# Reading a minibinder interface on a DUF6894 protein

The target was a DUF6894 domain-containing protein from the Rhizobium/Agrobacterium group, possibly one domain of it: MTEFYFNIVTAAGTILDDEGTDLRDLDIAQTQAVKDVRALMSDAILGGRDISGRVVEICDSSGEVLRTVPFMDTFTRES

We begin with this 74-residue minibinder: SREERERKQRQRDSFRYRMYKSDFEQYEKNPNVTKQEIENLAGEIRIELEAAEKSEMYPKIEEVYQGALRLLAQ

Modelled complex:
Amino acid sequence: MTEFYFNIVTAAGTILDDEGTDLRDLDIAQTQAVKDVRALMSDAILGGRDISGRVVEICDSSGEVLRTVPFMDTFTRES
Amino acid sequence: SREERERKQRQRDSFRYRMYKSDFEQYEKNPNVTKQEIENLAGEIRIELEAAEKSEMYPKIEEVYQGALRLLAQ
């Protein structure tokens, strides 16, 4: 188990996760973040907001960015 | 399991709360925010508050919703 912090980078600044979450590894943390980001975007679309320009930074307890999850990268666009 | 599903829902609601709170605070400080922008955020939160399952984060999310309604009334 490792503690991960899920910060959200927006145009107005970074929304810090001050709580953290214990998860087995970074791959599980990324899978969780992808699902949560998709849920956030679904909610936002229903309200009429486009938040797809945001990014999750998955950080360790020292604040080091271990992985990034851009909102735009969590779904595929129709071509 | 039911316990695991509830933990995941609580974590997602915590994610939602942090984002909604921050977005609301930005609108509150922004002299150029439109009523439409505030209405969109409030509607987004209201739809979430009507969800079938509610975590321990629900009261905090409701606080942000009520704040948005007060801002609209100004």

First, the site. Binder helix 1 lay across a hydrophobic patch formed by target F6, I8, L40 and I51. Around it, binder R12 paired with target D36, binder R16 with target D43, and binder D23 with target R49 and R54. Helix 2 met the target from D43 to R49, where a helix runs into a loop.

All structures and binding effects here were computed, not measured, and may be mistaken. Each mutant was built from and compared with the best design so far, which we will call the reference.

## 1. F15->M

With F15->M, the mutant ranked far better than the start and became the reference. In helix 1, phenylalanine had rested against target F6, I8, D36, L40 and V56, and methionine kept all but V56. Nearby, binder S14 gained a hydrogen bond to target E19, and binder R18 a salt bridge to target D17. A flexible chain may have let the helix settle better than a rigid ring did.

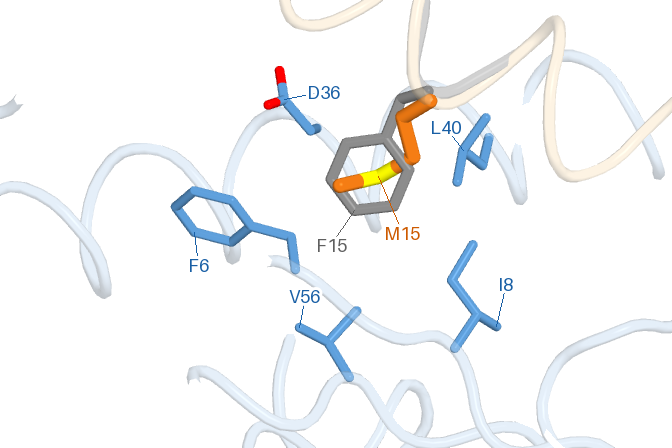
F15->M, with the old side chain gray, the new one orange, and target F6, I8, D36, L40 and V56 blue. Dashes in these pictures mark polar contacts in a single prediction; the text follows the consensus of the predictions, so the two can differ.

## 2. K8->E

K8->E left predicted affinity about the same, so the reference stayed. This helix 1 lysine had only grazed target Q32, whereas glutamate lay against it. Neither the closer contact nor the reversed charge seemed to matter much.

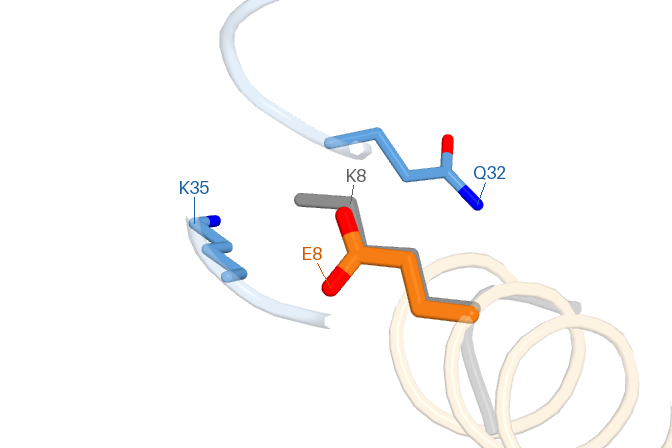
K8->E beside target Q32 and K35.

## 3. E48->G/A68->V

Predicted affinity rose sharply with E48->G/A68->V, and both mutations joined M15 in the reference. On helix 2, binder E48 had held its negative charge close to target D43, which glycine scarcely touched. Position 68, in helix 3, had no lasting target contact before or after.

Binder R7 gained a hydrogen bond to the backbone of target D22, and binder K8 and Q11 reached target L23 and F6, respectively. Binder R18 lost its bond to the backbone of target F6. Relief of charge repulsion is a plausible explanation, but neither mutation was tried alone.

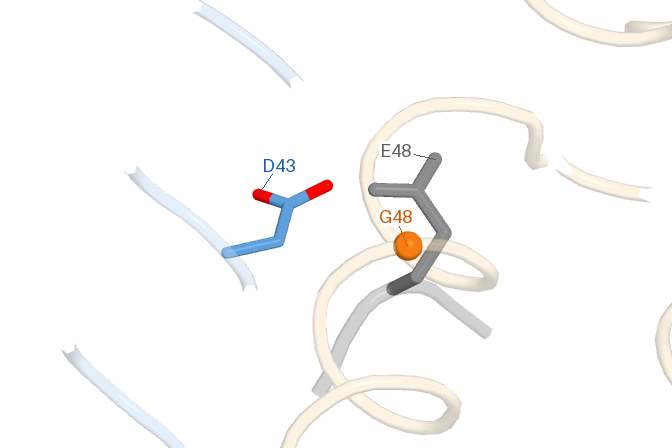
E48->G beside target D43.

## 4. R18->Y

The R18->Y mutant ranked level with the reference and was set aside. On helix 1, tyrosine gave up arginine's salt bridge to target D17 and lay against both D17 and D18. The broader contact may have offset the lost charge pair.

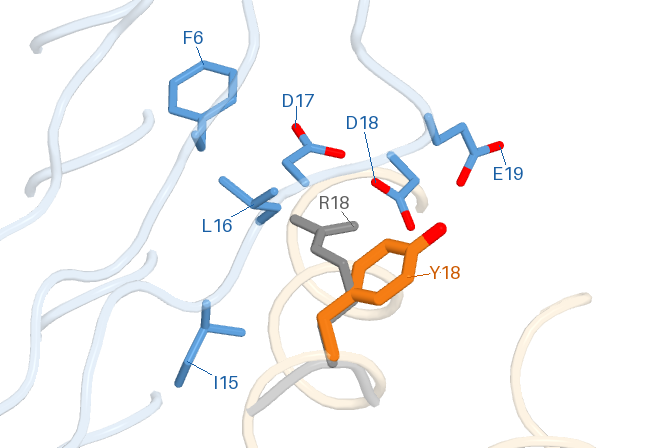
R18->Y with target F6 and the stretch from I15 to E19.

## 5. N40->Q/E44->R

By the model, N40->Q/E44->R was far less likely to bind, and it was dropped. Both mutations sat in helix 2. Binder N40 had touched target G47 and G48 and hydrogen-bonded to the G48 backbone, while the longer glutamine held no consistent contact. Binder E44 had formed a salt bridge with target R49, and arginine put a like charge there instead.

Helix 1 changed too, gaining backbone bonds through R18 but losing its polar links to target D17 and E19. Turning attraction into repulsion probably hurt, although the two mutations cannot be separated.

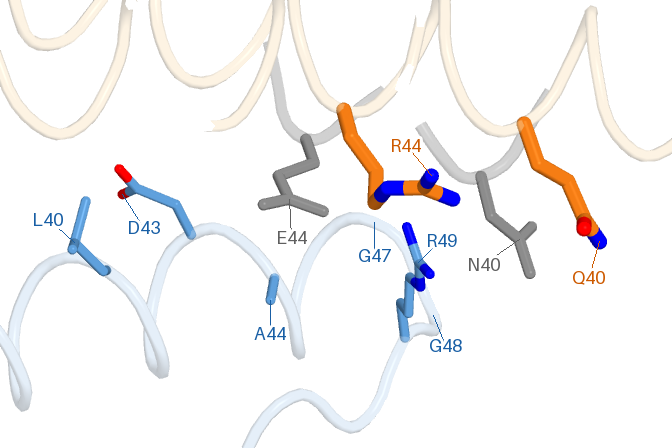
N40->Q/E44->R with target D43, A44, G47, G48 and R49.

## 6. M15->Q

M15->Q made little difference to predicted affinity, and methionine stayed. Glutamine kept contact with target I8 but not F6 or L40. Binder R7, K8 and Q11 also lost contacts, while binder Y20 gained a hydrogen bond to target D43. Since a polar residue served about as well, the flexible, unbranched shape shared with methionine may matter more than hydrophobicity.

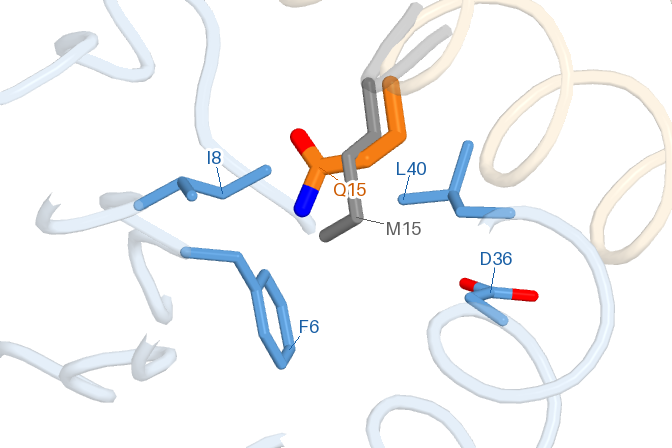
M15->Q among target F6, I8, D36 and L40.

## 7. M15->V/R16->I

M15->V/R16->I ranked worse and was not kept. The short, branched valine only brushed target F6, I8 and L40. Isoleucine gave up arginine's salt bridge to target D43 and hardly reached L40. Binder S14 and R18 also lost their polar links to target E19 and D17. Reduced reach, the missing charge or both could account for the decline.

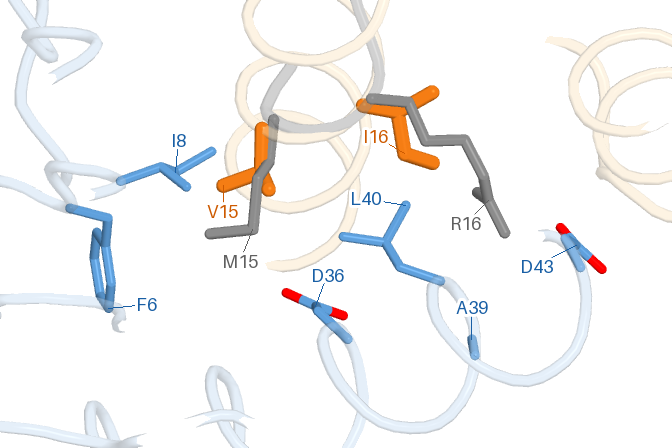
M15->V/R16->I with target F6, I8, L40 and D43.

## 8. L41->W/E44->Y

Predicted affinity fell steeply with L41->W/E44->Y, so the reference stood. On helix 2, tryptophan leaned on target R49, which leucine had only skimmed. Tyrosine touched target D43, A44, R49 and I51, but could not replace glutamate's salt bridge to R49.

Notice that both mutants lacking E44 fared far worse. That suggests the charge pair mattered more than added bulk, though each carried a second mutation.

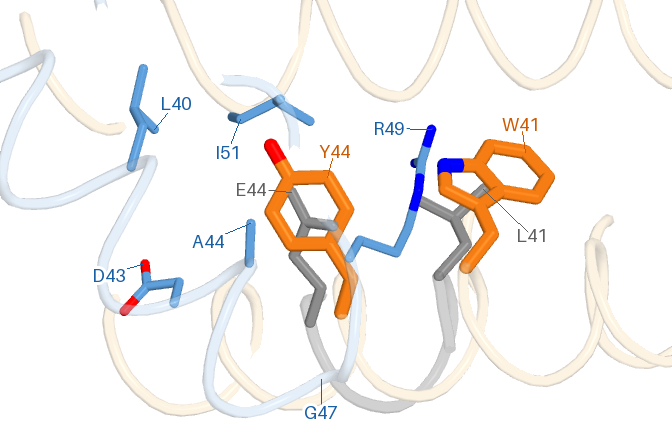
L41->W/E44->Y with target D43, A44, R49 and I51.

## 9. R10->Y/I47->L

R10->Y/I47->L was about as likely to bind as the reference, by the model, and was not adopted. In helix 1, tyrosine replaced a salt bridge to target E19 with a hydrogen bond and packing. In helix 2, leucine met target D43 and L46 as isoleucine had. Both positions kept their partners, which may explain the tie.

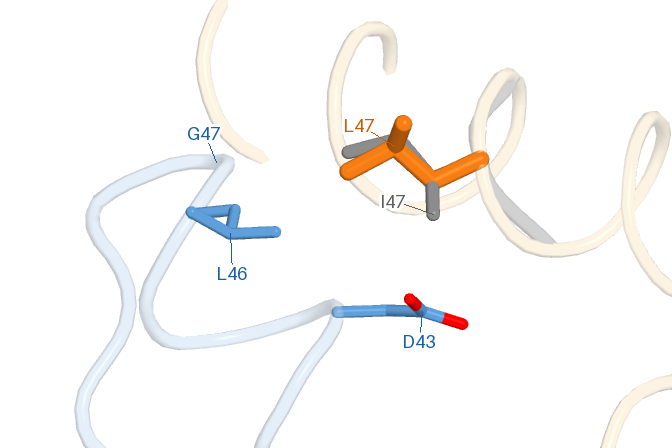
I47->L beside target D43, L46 and G47.

## 10. K8->Q

The ranking hardly moved with K8->Q, and lysine remained. Glutamine stayed against target Q32 but let go of L23. Binder R7 lost its bond to the target backbone, while binder R18 and Y20 gained hydrogen bonds, apparently an even exchange.

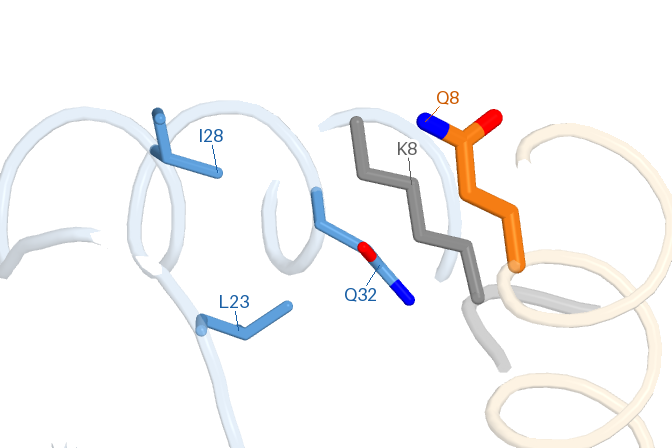
K8->Q near target L23, I28 and Q32.

## 11. K8->L/N40->H

Predicted affinity held steady with K8->L/N40->H, leaving the reference in place. Leucine preserved lysine's contacts with target L23 and Q32. Histidine preserved asparagine's contacts with target G47 and G48, including the backbone hydrogen bond that glutamine had lacked in mutant 5.

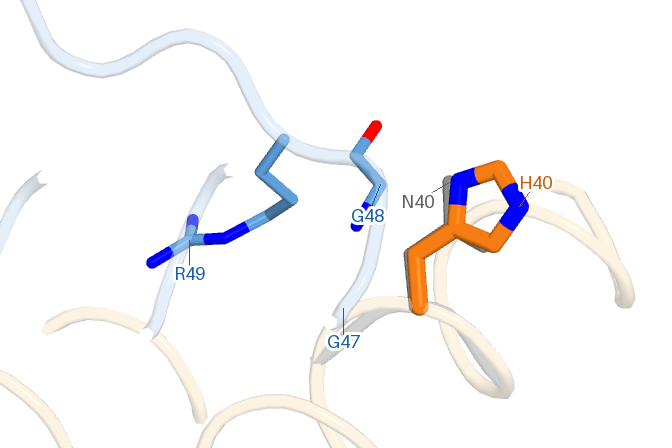
N40->H beside target G47, G48 and R49.

## 12. K8->Q/G43->H

K8->Q/G43->H ranked about the same and was not carried forward. Glutamine again touched target Q32 without L23. On helix 2, where glycine had barely reached target G47, histidine rested against it and hydrogen-bonded to the backbone of target L46. There was evidently room for a side chain, but the pair brought no net gain.

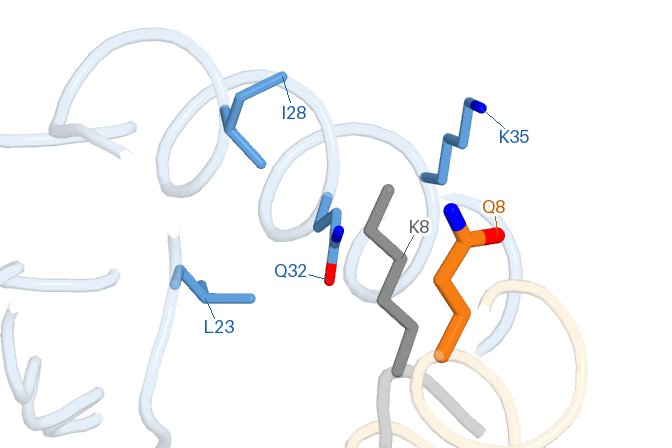
K8->Q with target L23, I28, Q32 and K35.

## 13. R18->V

By the model, R18->V made binding neither more nor less likely, and arginine stayed. Valine lost the salt bridge to target D17 and made a hydrophobic contact with target I15. Together with the tyrosine mutant, this suggests that the bridge was dispensable.

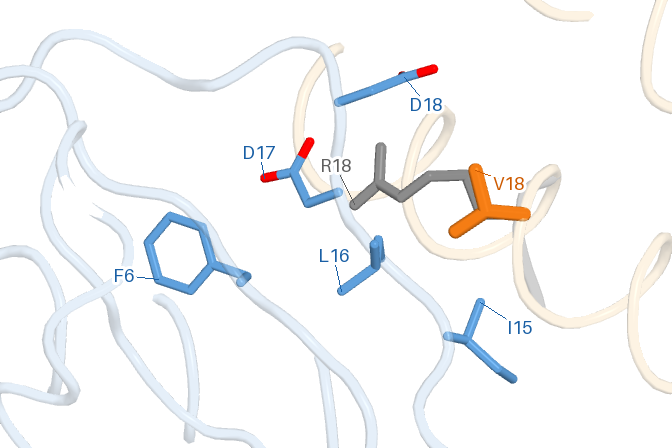
R18->V with target F6, I15, L16, D17 and D18.

## 14. K8->E/I47->F

K8->E/I47->F left predicted affinity essentially unchanged, and neither mutation was kept. Glutamate lost target L23 but retained Q32, and this time it formed a salt bridge with target K35. Phenylalanine met target D43 and L46, like isoleucine before it. A new charge pair did not guarantee a better rank.

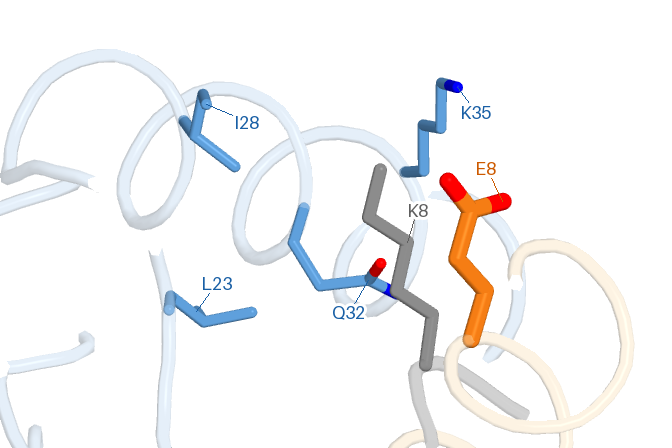
K8->E near target L23, I28, Q32 and K35.

## 15. I47->V

The I47->V mutant ranked alongside the reference without replacing it. The smaller valine still reached target D43 and L46. Binder Y20 and Y27 gained hydrogen bonds to target D43 and R49, respectively, with no evident benefit.

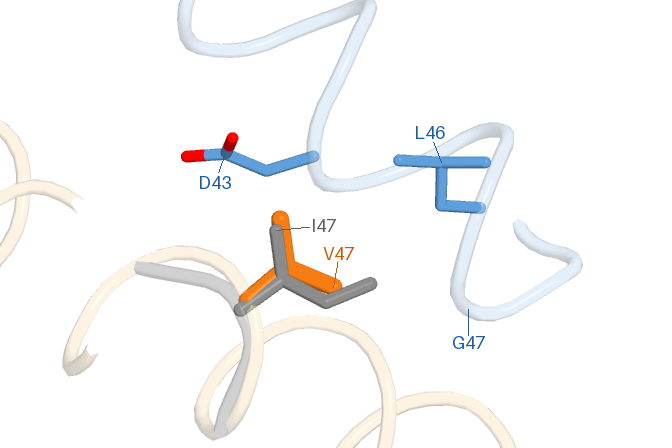
I47->V beside target D43, L46 and G47.

## 16. K8->E/S22->F

With K8->E/S22->F, modelled binding was about as likely as before, so the reference remained. Glutamate again paired with target K35. Farther along helix 1, phenylalanine extended serine's contact with target I15 to A12 and G13. Meanwhile, binder M19 lost target I8 and binder R7 lost its backbone partner, so gains and losses may have cancelled.

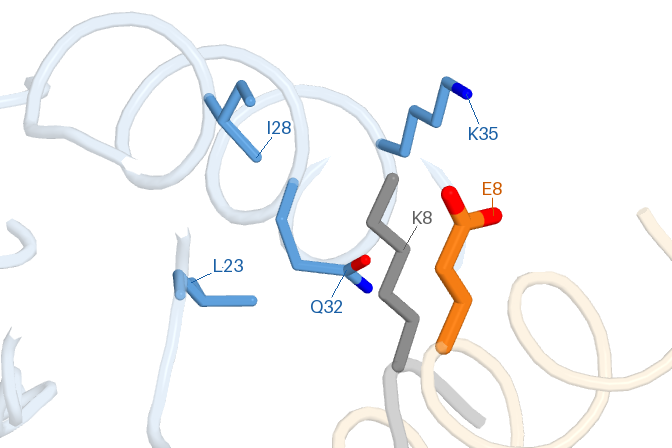
K8->E with target L23, I28, Q32 and K35.

## 17. R7->V

R7->V had no clear effect on predicted affinity and was set aside. Early in helix 1, arginine had hydrogen-bonded to the backbone of target D22, whereas valine only skimmed T21, D22 and L23. That bond had also vanished in several neutral mutants, so it probably contributed little.

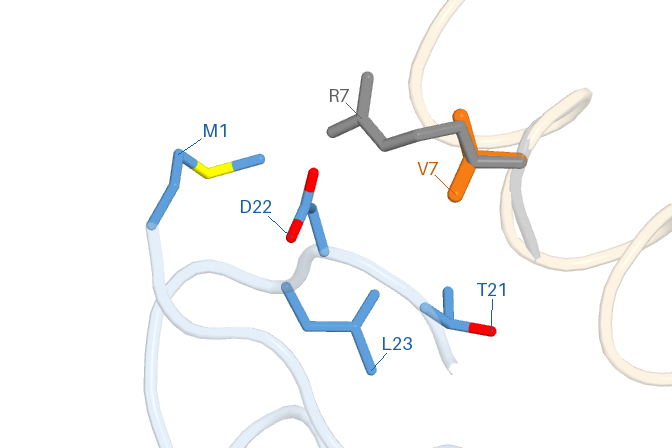
R7->V near target M1, T21, D22 and L23.

## 18. Y27->L

Y27->L ranked much like the reference, and tyrosine was retained. Late in helix 1, its ring had only grazed target R49, and leucine made no persistent contact. Binder N40 now touched R49. Position 27 appeared to be peripheral.

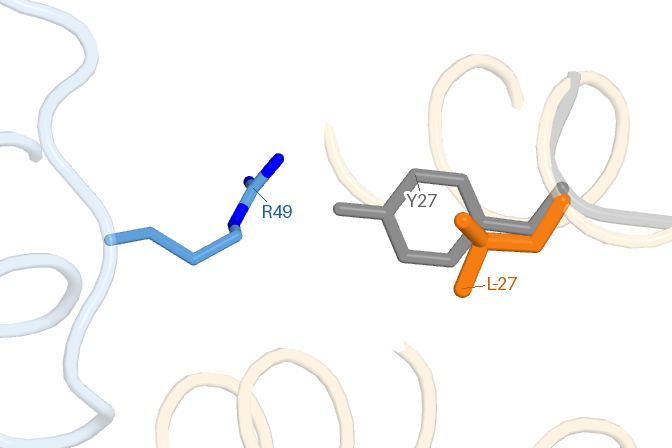
Y27->L near target R49.

## 19. I47->F

On its own, I47->F left predicted affinity about where it was, and isoleucine stayed. The ring lay against the same target residues, D43 and L46, while binder R12 gained contact with target K35. This spot seemed to accept hydrophobic side chains of quite different sizes.

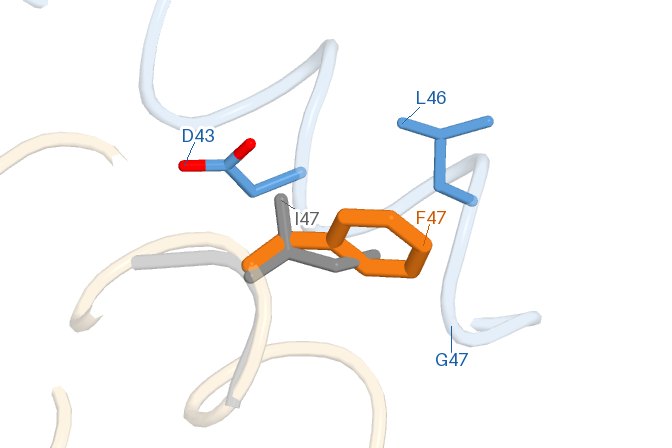
I47->F beside target D43, L46 and G47.

## The resulting design

The best design overall was mutant 3, which carried F15->M/E48->G/A68->V and ranked far better than the start: SREERERKQRQRDSMRYRMYKSDFEQYEKNPNVTKQEIENLAGEIRIGLEAAEKSEMYPKIEEVYQGVLRLLAQ

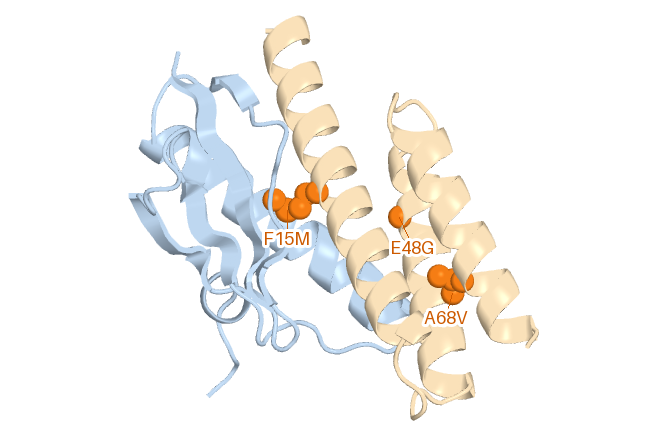
The whole final complex, with the target pale blue, the binder pale orange and the side chains that differ from the start as orange spheres.

So what does this target want? On binder helix 1, the predictions favored a flexible, unbranched residue at position 15, facing target F6, I8 and L40. Methionine ranked far above phenylalanine, and glutamine did about as well as methionine. Binder M19 covered more of that patch, while binder R12, R16 and D23 paired with the surrounding target charges. Of those four, only R16 was mutated, and never alone, so their importance rests mainly on the modelled structure.

On helix 2, the predictions favored glutamate at 44 opposite target R49, and asparagine or histidine at 40 to bond with the backbone of target G48. They also favored glycine over glutamate at 48, tested only together with valine at 68 in helix 3. Position 47 accepted every hydrophobic residue tried, and binder positions 7, 8, 18 and 27 tolerated their substitutions.

The predictions argue against phenylalanine at 15. With the caution that paired mutations require, they also argue against shortening position 15 while removing the charge at 16, giving up binder E44, or placing like charges beside target D43 and R49.